The target is a Pseudomonadota protein containing the intracellular domain of the magnesium transporter MgtE: MLFRYFRSDDVFVRALRAAVASHRPAALHALLASHGDRAFAKALSDLSGRVIADALSMLPASNRAGVLNRLSLAARNRLRENEGSHARDSLYARSAASGSPLFLLW

The starting binder is an antibody Fv: VH: QVQLVQSGAEVKKPGSSVKVSCKASGGNFSDATVSWVRQAPGQGLEWMGGINLFFRVTNYAQKFQGRVTITADESTSTAYMELSSLRSEDTAVYYCARKPFYDNDDDSEKEVWGQGTLVTVSS VL: AIRMTQSPSSVSASVGDRVTITCRASQGIGDDLAWYQQKPGRAPKLLISTASILQSGVPSRFSGGGSGRGFTLTISSLQLEDFATYYCQQQFSTPLTFGQGTKVEIK

This is the structural model for those sequences.
Amino acid sequence: MLFRYFRSDDVFVRALRAAVASHRPAALHALLASHGDRAFAKALSDLSGRVIADALSMLPASNRAGVLNRLSLAARNRLRENEGSHARDSLYARSAASGSPLFLLW
Amino acid sequence: QVQLVQSGAEVKKPGSSVKVSCKASGGNFSDATVSWVRQAPGQGLEWMGGINLFFRVTNYAQKFQGRVTITADESTSTAYMELSSLRSEDTAVYYCARKPFYDNDDDSEKEVWGQGTLVTVSS
Amino acid sequence: AIRMTQSPSSVSASVGDRVTITCRASQGIGDDLAWYQQKPGRAPKLLISTASILQSGVPSRFSGGGSGRGFTLTISSLQLEDFATYYCQQQFSTPLTFGQGTKVEIK
């Protein structure tokens, strides 16, 4: 039974990547609604910080926190590093003033 | 091992606000979420909202949207919940709960709850 | 929001009895279900996460099962210290709603 756990994850991860790459927020929201915060965040946790940030920006604000709460440590670090590399000179101005994560400002 | 100590009981008048504190000791404060849950006398548990301490992102149950504000101060390892426009039905014990991110296997990173804070709203 | 319904509302049982509490979700939630125990005057305590994963320090007489919409908490041999109210909580999506609770009384 342990050998079967990767098959369904592969289909979901491929669908999630496609929805992000093609900028389909409705498809992404449907995937979140059908799979829940834990499964959605697990699938995102295999992706680059840039793809994670793009996916989160396409979700309604009310849905982002639940996904963020379930990201792996490695994914959280990749997301943070992505923000740093793209907004180095504006980091303290926007983040400090708003209190919001940088990926919500882009 | 993380422990949570909440501020003391409060008696409030309708229309006022209350701010409950939840101080964490031990562990890494920011490697977790903090949720706020209330329980009216003789009633069940009701999730109000929470904060992701890593990203500082909040989430609120729609019932409390506009009345609740959840914040945290990393320098004091303290989370706060403020509830405004208090009504008698807001009389409850308010709990904070700290939940580590799911891929942390450190024993100090187990889910823990504060002792609860009774807020009584009466004229 | 996902509604969680527990049954029964209360149960009276003797020490050594097998007790089963049911929790139903208003939609499918996979296995994203937690069980909490609460004794009078105390904060809730997490017993089971992800429908079936027993938390460290929780006696093995507690077990959880189910997926989708129907879930159970079972106490295989009730002890005096198990007198408490039990809550399920869905963790599938926010708001993270609780069931209304099941009071277990020892008789």

The site is mostly helical. It offers the basic residues Arg38, Arg70, Arg76 and Arg80, the polar Asn69, and a nonpolar patch around Ala65, Leu68 and Leu79. The antibody's heavy chain covers that patch and the nearby arginines, while its light chain reaches Arg70 and the stretch from His35 to Arg38. Binder residues carry H: (heavy) or L: (light) and are numbered sequentially along each chain; target residues have no prefix. All structures and outcomes here come from computation, not from measurement. Each variant is built on the incumbent, the best design so far, and compared with it.

What does L:S93Y do in CDR-L3? It makes predicted binding stronger, and the variant becomes the incumbent. The serine only grazes Asp37, whereas the tyrosine hydrogen-bonds to His29 and Asn63 and rests against Leu32 and Ala33. A large ring with a polar tip seems to suit this mixed surface, which serine is too short to reach.

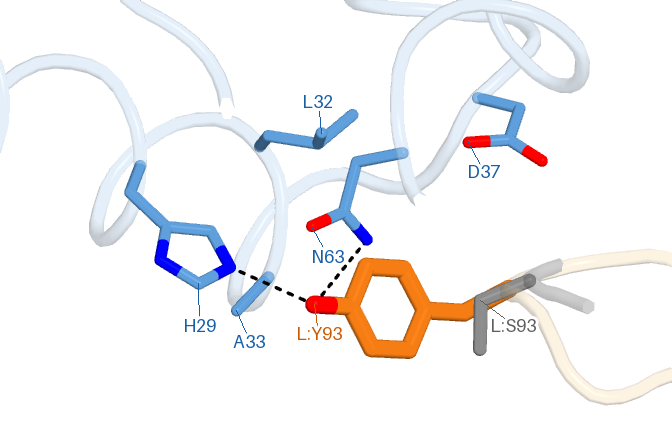
L:S93Y is shown with His29, Leu32, Ala33, Asp37 and Asn63, with the old side chain gray, the new one orange and target residues blue. Only one of the repeated predictions is pictured each time, with dashes for its possible hydrogen bonds; the text goes by what most predictions agree on, which may be fewer bonds.

How does H:F55R fare in CDR-H2? This variant is expected to be a much weaker binder. H:Phe55 lies against Leu68, Arg76 and Leu79, and with arginine there the complex cannot be modelled reliably. A positive charge is probably a poor match for leucines flanked by another arginine.

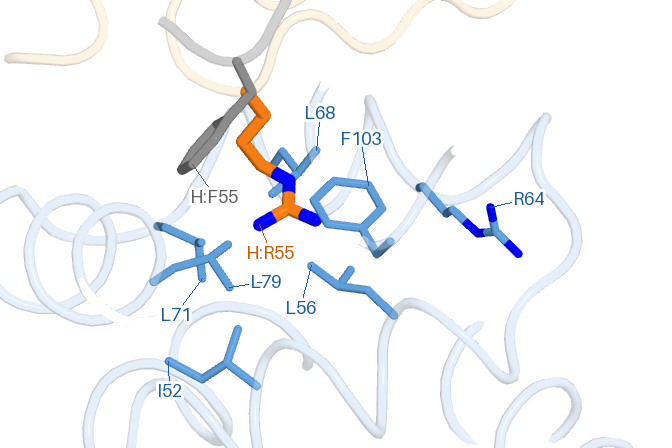
H:F55R is overlaid on the incumbent's pose, near Arg64, Leu68, Leu71, Leu79 and Phe103.

Does H:F101L, in CDR-H3, make a difference? Predicted binding is essentially unchanged, so the incumbent stays. Leucine touches Asn69 and Arg76 just as phenylalanine does, suggesting that these contacts need no aromatic ring.

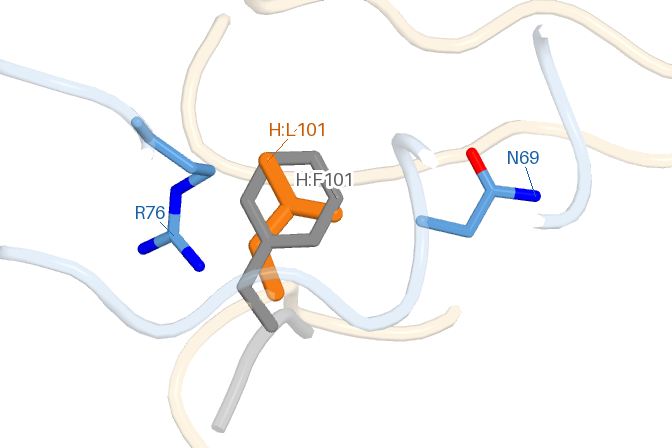
H:F101L appears beside Asn69 and Arg76.

What follows from pairing H:N59P in CDR-H2 with L:Y93D? The pair is computed to be highly unfavorable. In the incumbent, H:Asn59 touches Ala65 and L:Tyr93 spans His29, Leu32, Ala33 and Asn63; the variant has no dependable placement on the target. Proline may distort the backbone, and aspartate lacks the tyrosine's reach, but their effects cannot be separated.

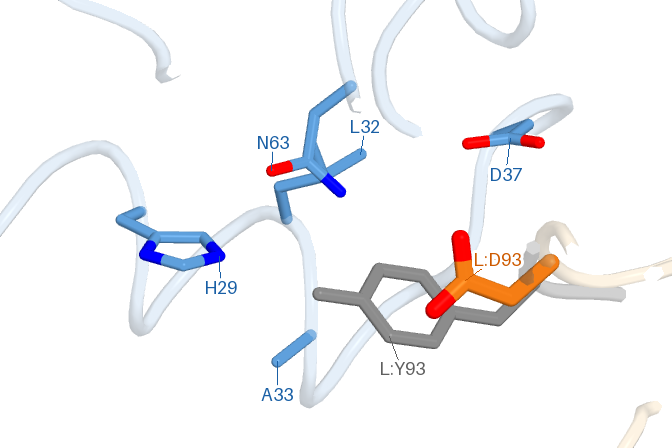
L:Y93D is superimposed on the incumbent's pose, with His29, Leu32, Ala33, Asp37 and Asn63.

What happens with the substitution H:F55L? Predicted binding is far weaker. No trustworthy model emerges to show what becomes of the contacts with Leu68, Arg76 and Leu79. Since leucine is also nonpolar, the size or flat shape of the ring apparently matters as well.

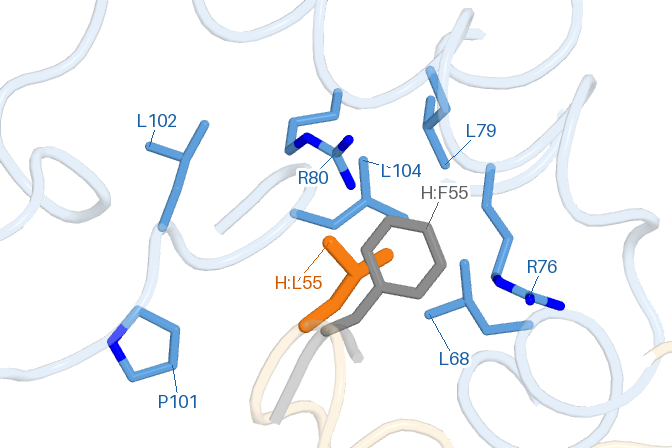
H:F55L is drawn among target residues including Leu68, Arg76, Leu79 and Arg80.

How do H:N52D and H:V57I act together in CDR-H2? They give a much weaker predicted binder. H:Asn52 hydrogen-bonds to Asn69 and the Leu68 backbone; aspartate gives up those bonds for a salt bridge to Arg76. Isoleucine keeps the valine's contacts with Ala65 and Leu68 but trades Phe103 for Pro101, and H:Phe101 loses touch with Asn69. Removing the asparagine's hydrogen-bond donor is a plausible cause, though the bulkier isoleucine may contribute.

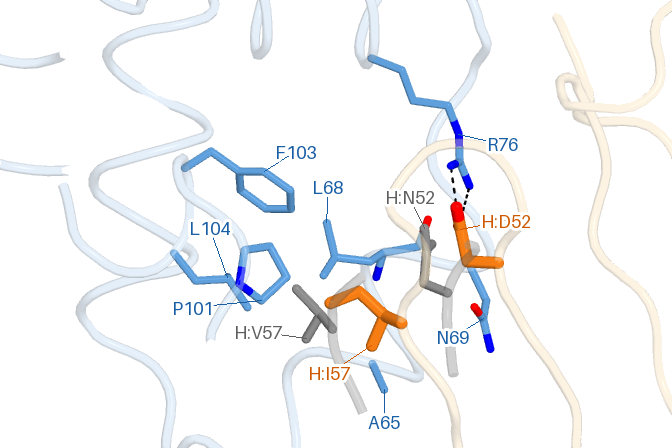
H:N52D and H:V57I are shown with Ala65, Leu68, Asn69, Arg76, Pro101 and Phe103.

What is the effect of H:F54R in CDR-H2 combined with L:Y93S? Predicted binding becomes far weaker. The variant removes both the H:Phe54 ring that lies against Arg76 and Arg80 and the newly added tyrosine, and its bound arrangement is uncertain. It differs from the starting design only by H:F54R, so repulsion from those arginines probably adds to the cost of losing the tyrosine.

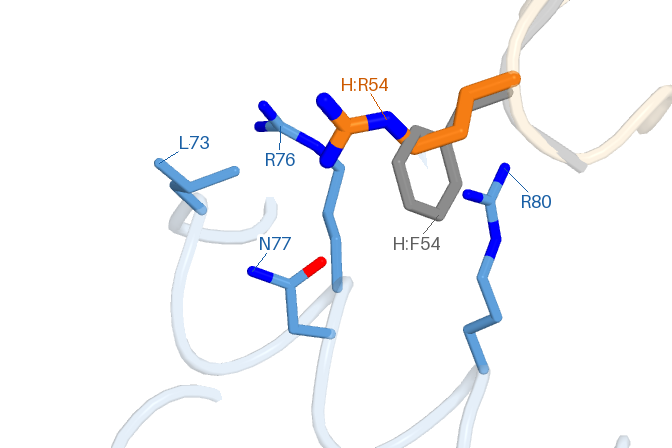
H:F54R is overlaid on the incumbent's pose, beside Leu73, Arg76, Asn77 and Arg80.

Where does H:F101R leave the design? The substitution is computed to be unfavorable. Arginine still touches Arg76 but loses the phenylalanine's contact with Asn69 and brings like charges together. These costs seem to outweigh a new salt bridge between H:Asp31 and Arg76.

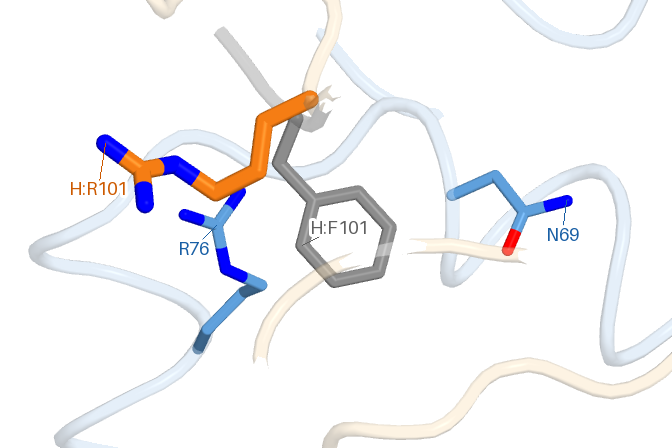
H:F101R is pictured with Asn69 and Arg76.

What comes of the CDR-H2 substitutions H:F55M and H:T58V? The variant is expected to be a weaker binder. Methionine retains Leu68 and Leu79 and adds Glu83, Phe103 and Trp106, but loses the ring's contact with Arg76. H:Thr58 only brushes Ala65, and valine is similarly peripheral, near Ala61 and Ala65. The result fits a preference for H:Phe55, although neither substitution is tested alone.

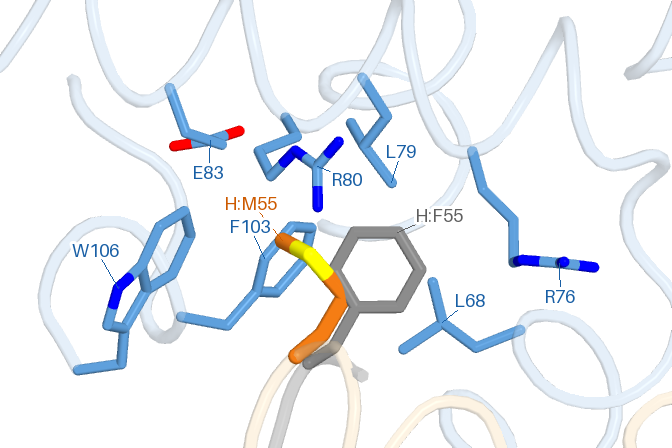
H:F55M is shown with Leu68, Arg76, Leu79, Arg80, Glu83, Phe103 and Trp106.

How does H:R56G in CDR-H2 perform alongside L:Q91D in CDR-L3? Predicted binding is stronger, and both substitutions pass into the incumbent. L:Asp91 preserves the glutamine's backbone hydrogen bond to Arg70 and adds a salt bridge to the same residue. Neither H:Arg56 nor H:Gly56 makes lasting contact with the target, so the new charge pair is the likelier explanation.

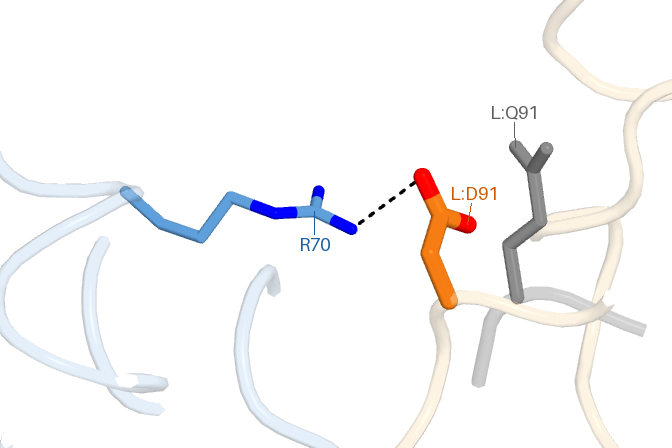
L:Q91D appears next to Arg70.

What do H:Y102D and H:D103E do in CDR-H3? Together they are computed to be favorable, and both are carried forward. H:Asp102 touches Arg70 as the tyrosine does, but also forms a salt bridge with it. H:Glu103 keeps the Arg76 salt bridge and the Leu73 contact, while losing the aspartate's contact with Ser72 and hydrogen bond to the Leu73 backbone. More negative charge at Arg70 may explain the gain, but the binder also shifts, and neither substitution is isolated.

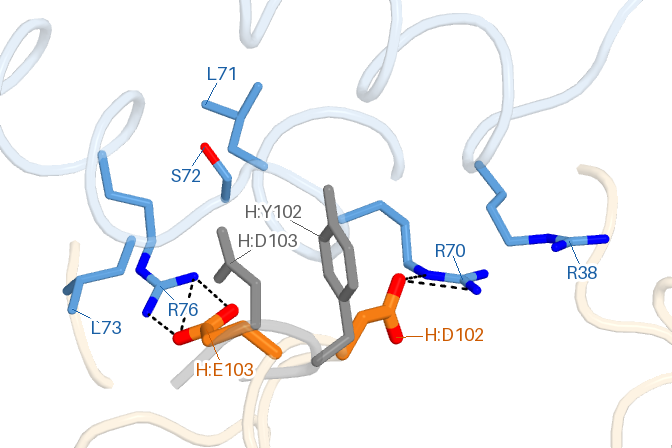
H:Y102D and H:D103E are drawn with Arg38, Arg70, Leu71, Ser72, Leu73 and Arg76.

What if H:N52D is paired with H:G56W? The result is expected to be a much weaker binder. Aspartate again exchanges the hydrogen bonds to Leu68 and Asn69 for a salt bridge to Arg76, while tryptophan, like glycine, finds no consistent partner. The binder moves, separating H:Glu103 from Leu73 and Arg76, and H:Phe101 from Asn69. The new salt bridge thus seems merely to replace an existing one.

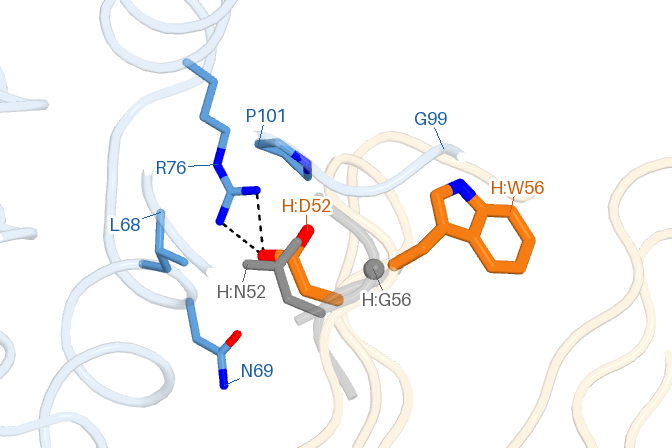
H:N52D and H:G56W are shown with Leu68, Asn69, Arg76, Gly99 and Pro101.

What does the reversion H:G56R do on its own? Predicted binding stays about level, and the incumbent keeps its glycine. Neither residue engages the target steadily. This supports the inference that L:Q91D supplies the gain in the earlier pair.

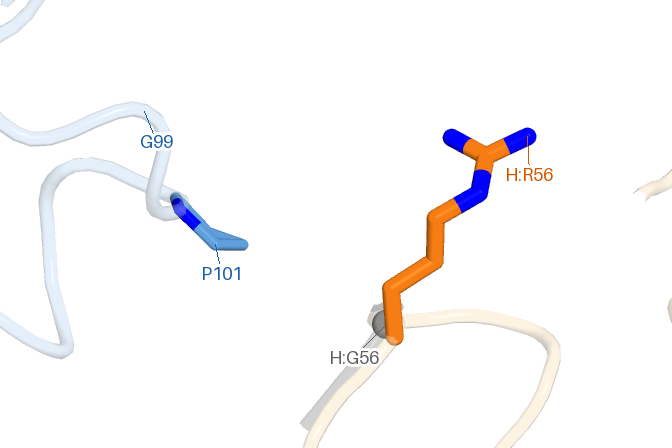
H:G56R is pictured with Gly99 and Pro101.

How does a variant with H:N52D and H:F54Y compare? Its predicted binding is weaker. Tyrosine keeps the ring contacts with Arg76 and Arg80 and hydrogen-bonds to Asn77 and Arg80, where phenylalanine has a backbone hydrogen bond to Arg80. H:Asp52 once more leaves Leu68 and Asn69 for Arg76, H:Glu103 loses its salt bridge, and L:Tyr93 loses its bond to Asn63. Every variant with H:Asp52 falls behind, which casts suspicion on it, although it never appears alone.

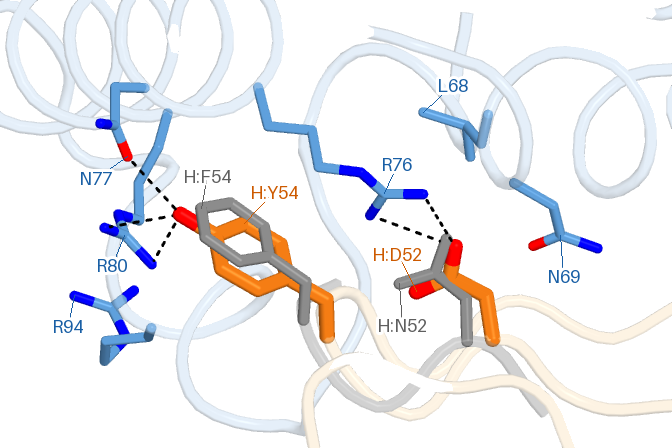
H:N52D and H:F54Y appear with Leu68, Asn69, Arg76, Asn77, Arg80 and Arg94.

What results from H:L53R in CDR-H2? It is computed to be unfavorable. Neither side chain has a persistent target contact, so the effect is presumably indirect. H:Asn52 loses its bond to the Leu68 backbone, and H:Glu103 parts from Leu73 and Arg76, although H:Asn104 gains a hydrogen bond to Arg76.

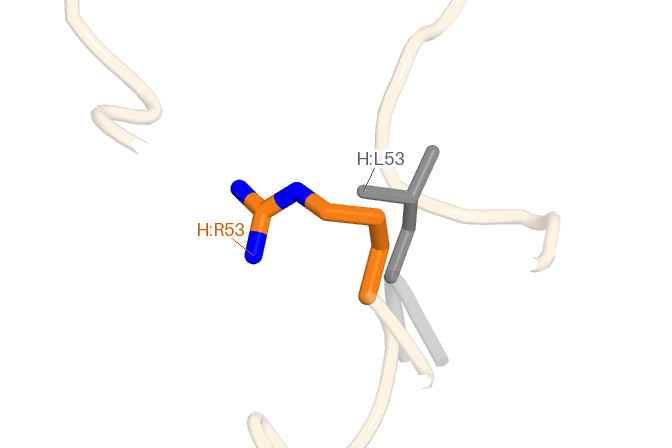
H:L53R is shown with no target residue near enough to draw.

The best design overall carries L:S93Y, L:Q91D, H:R56G, H:Y102D and H:D103E. Its predicted binding is much stronger than that of the starting design, and its interface is modelled with confidence.

Its sequence is: VH: QVQLVQSGAEVKKPGSSVKVSCKASGGNFSDATVSWVRQAPGQGLEWMGGINLFFGVTNYAQKFQGRVTITADESTSTAYMELSSLRSEDTAVYYCARKPFDENDDDSEKEVWGQGTLVTVSS VL: AIRMTQSPSSVSASVGDRVTITCRASQGIGDDLAWYQQKPGRAPKLLISTASILQSGVPSRFSGGGSGRGFTLTISSLQLEDFATYYCQQDFYTPLTFGQGTKVEIK

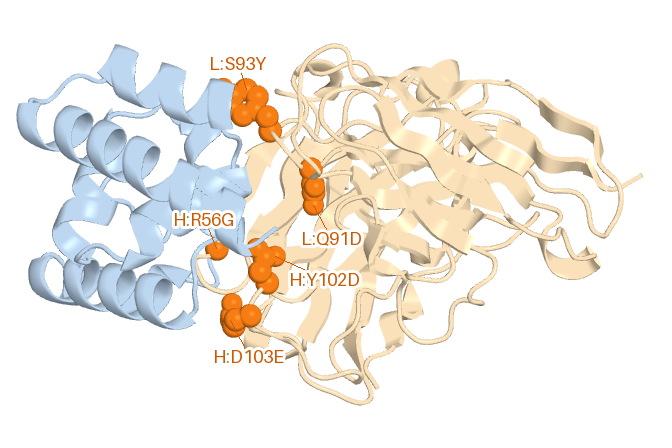
The whole final complex has the target in pale blue, the binder in pale orange and the side chains that differ from the start as orange spheres.

Against this target, the predictions favor acidic side chains facing the arginines: L:Asp91 and H:Asp102 at Arg70, H:Glu103 at Arg76, and L:Asp31 and L:Asp32, neither of them varied, at Arg38. They also favor aromatic rings, with L:Tyr93 reaching His29 and Asn63 across Leu32 and Ala33, H:Phe55 against Leu68, Arg76 and Leu79, and H:Phe54 along Arg76 and Arg80. H:Phe101 can give way to leucine, and H:Gly56 to arginine, with little predicted change.

Acid is not favored everywhere, since the neutral amide of H:Asn52, bonded to Leu68 and Asn69, appears preferable to aspartate. The predictions also argue against swapping H:Phe55 for a nonaromatic residue, shortening L:Tyr93, or putting arginine in place of H:Leu53, H:Phe54, H:Phe55 or H:Phe101.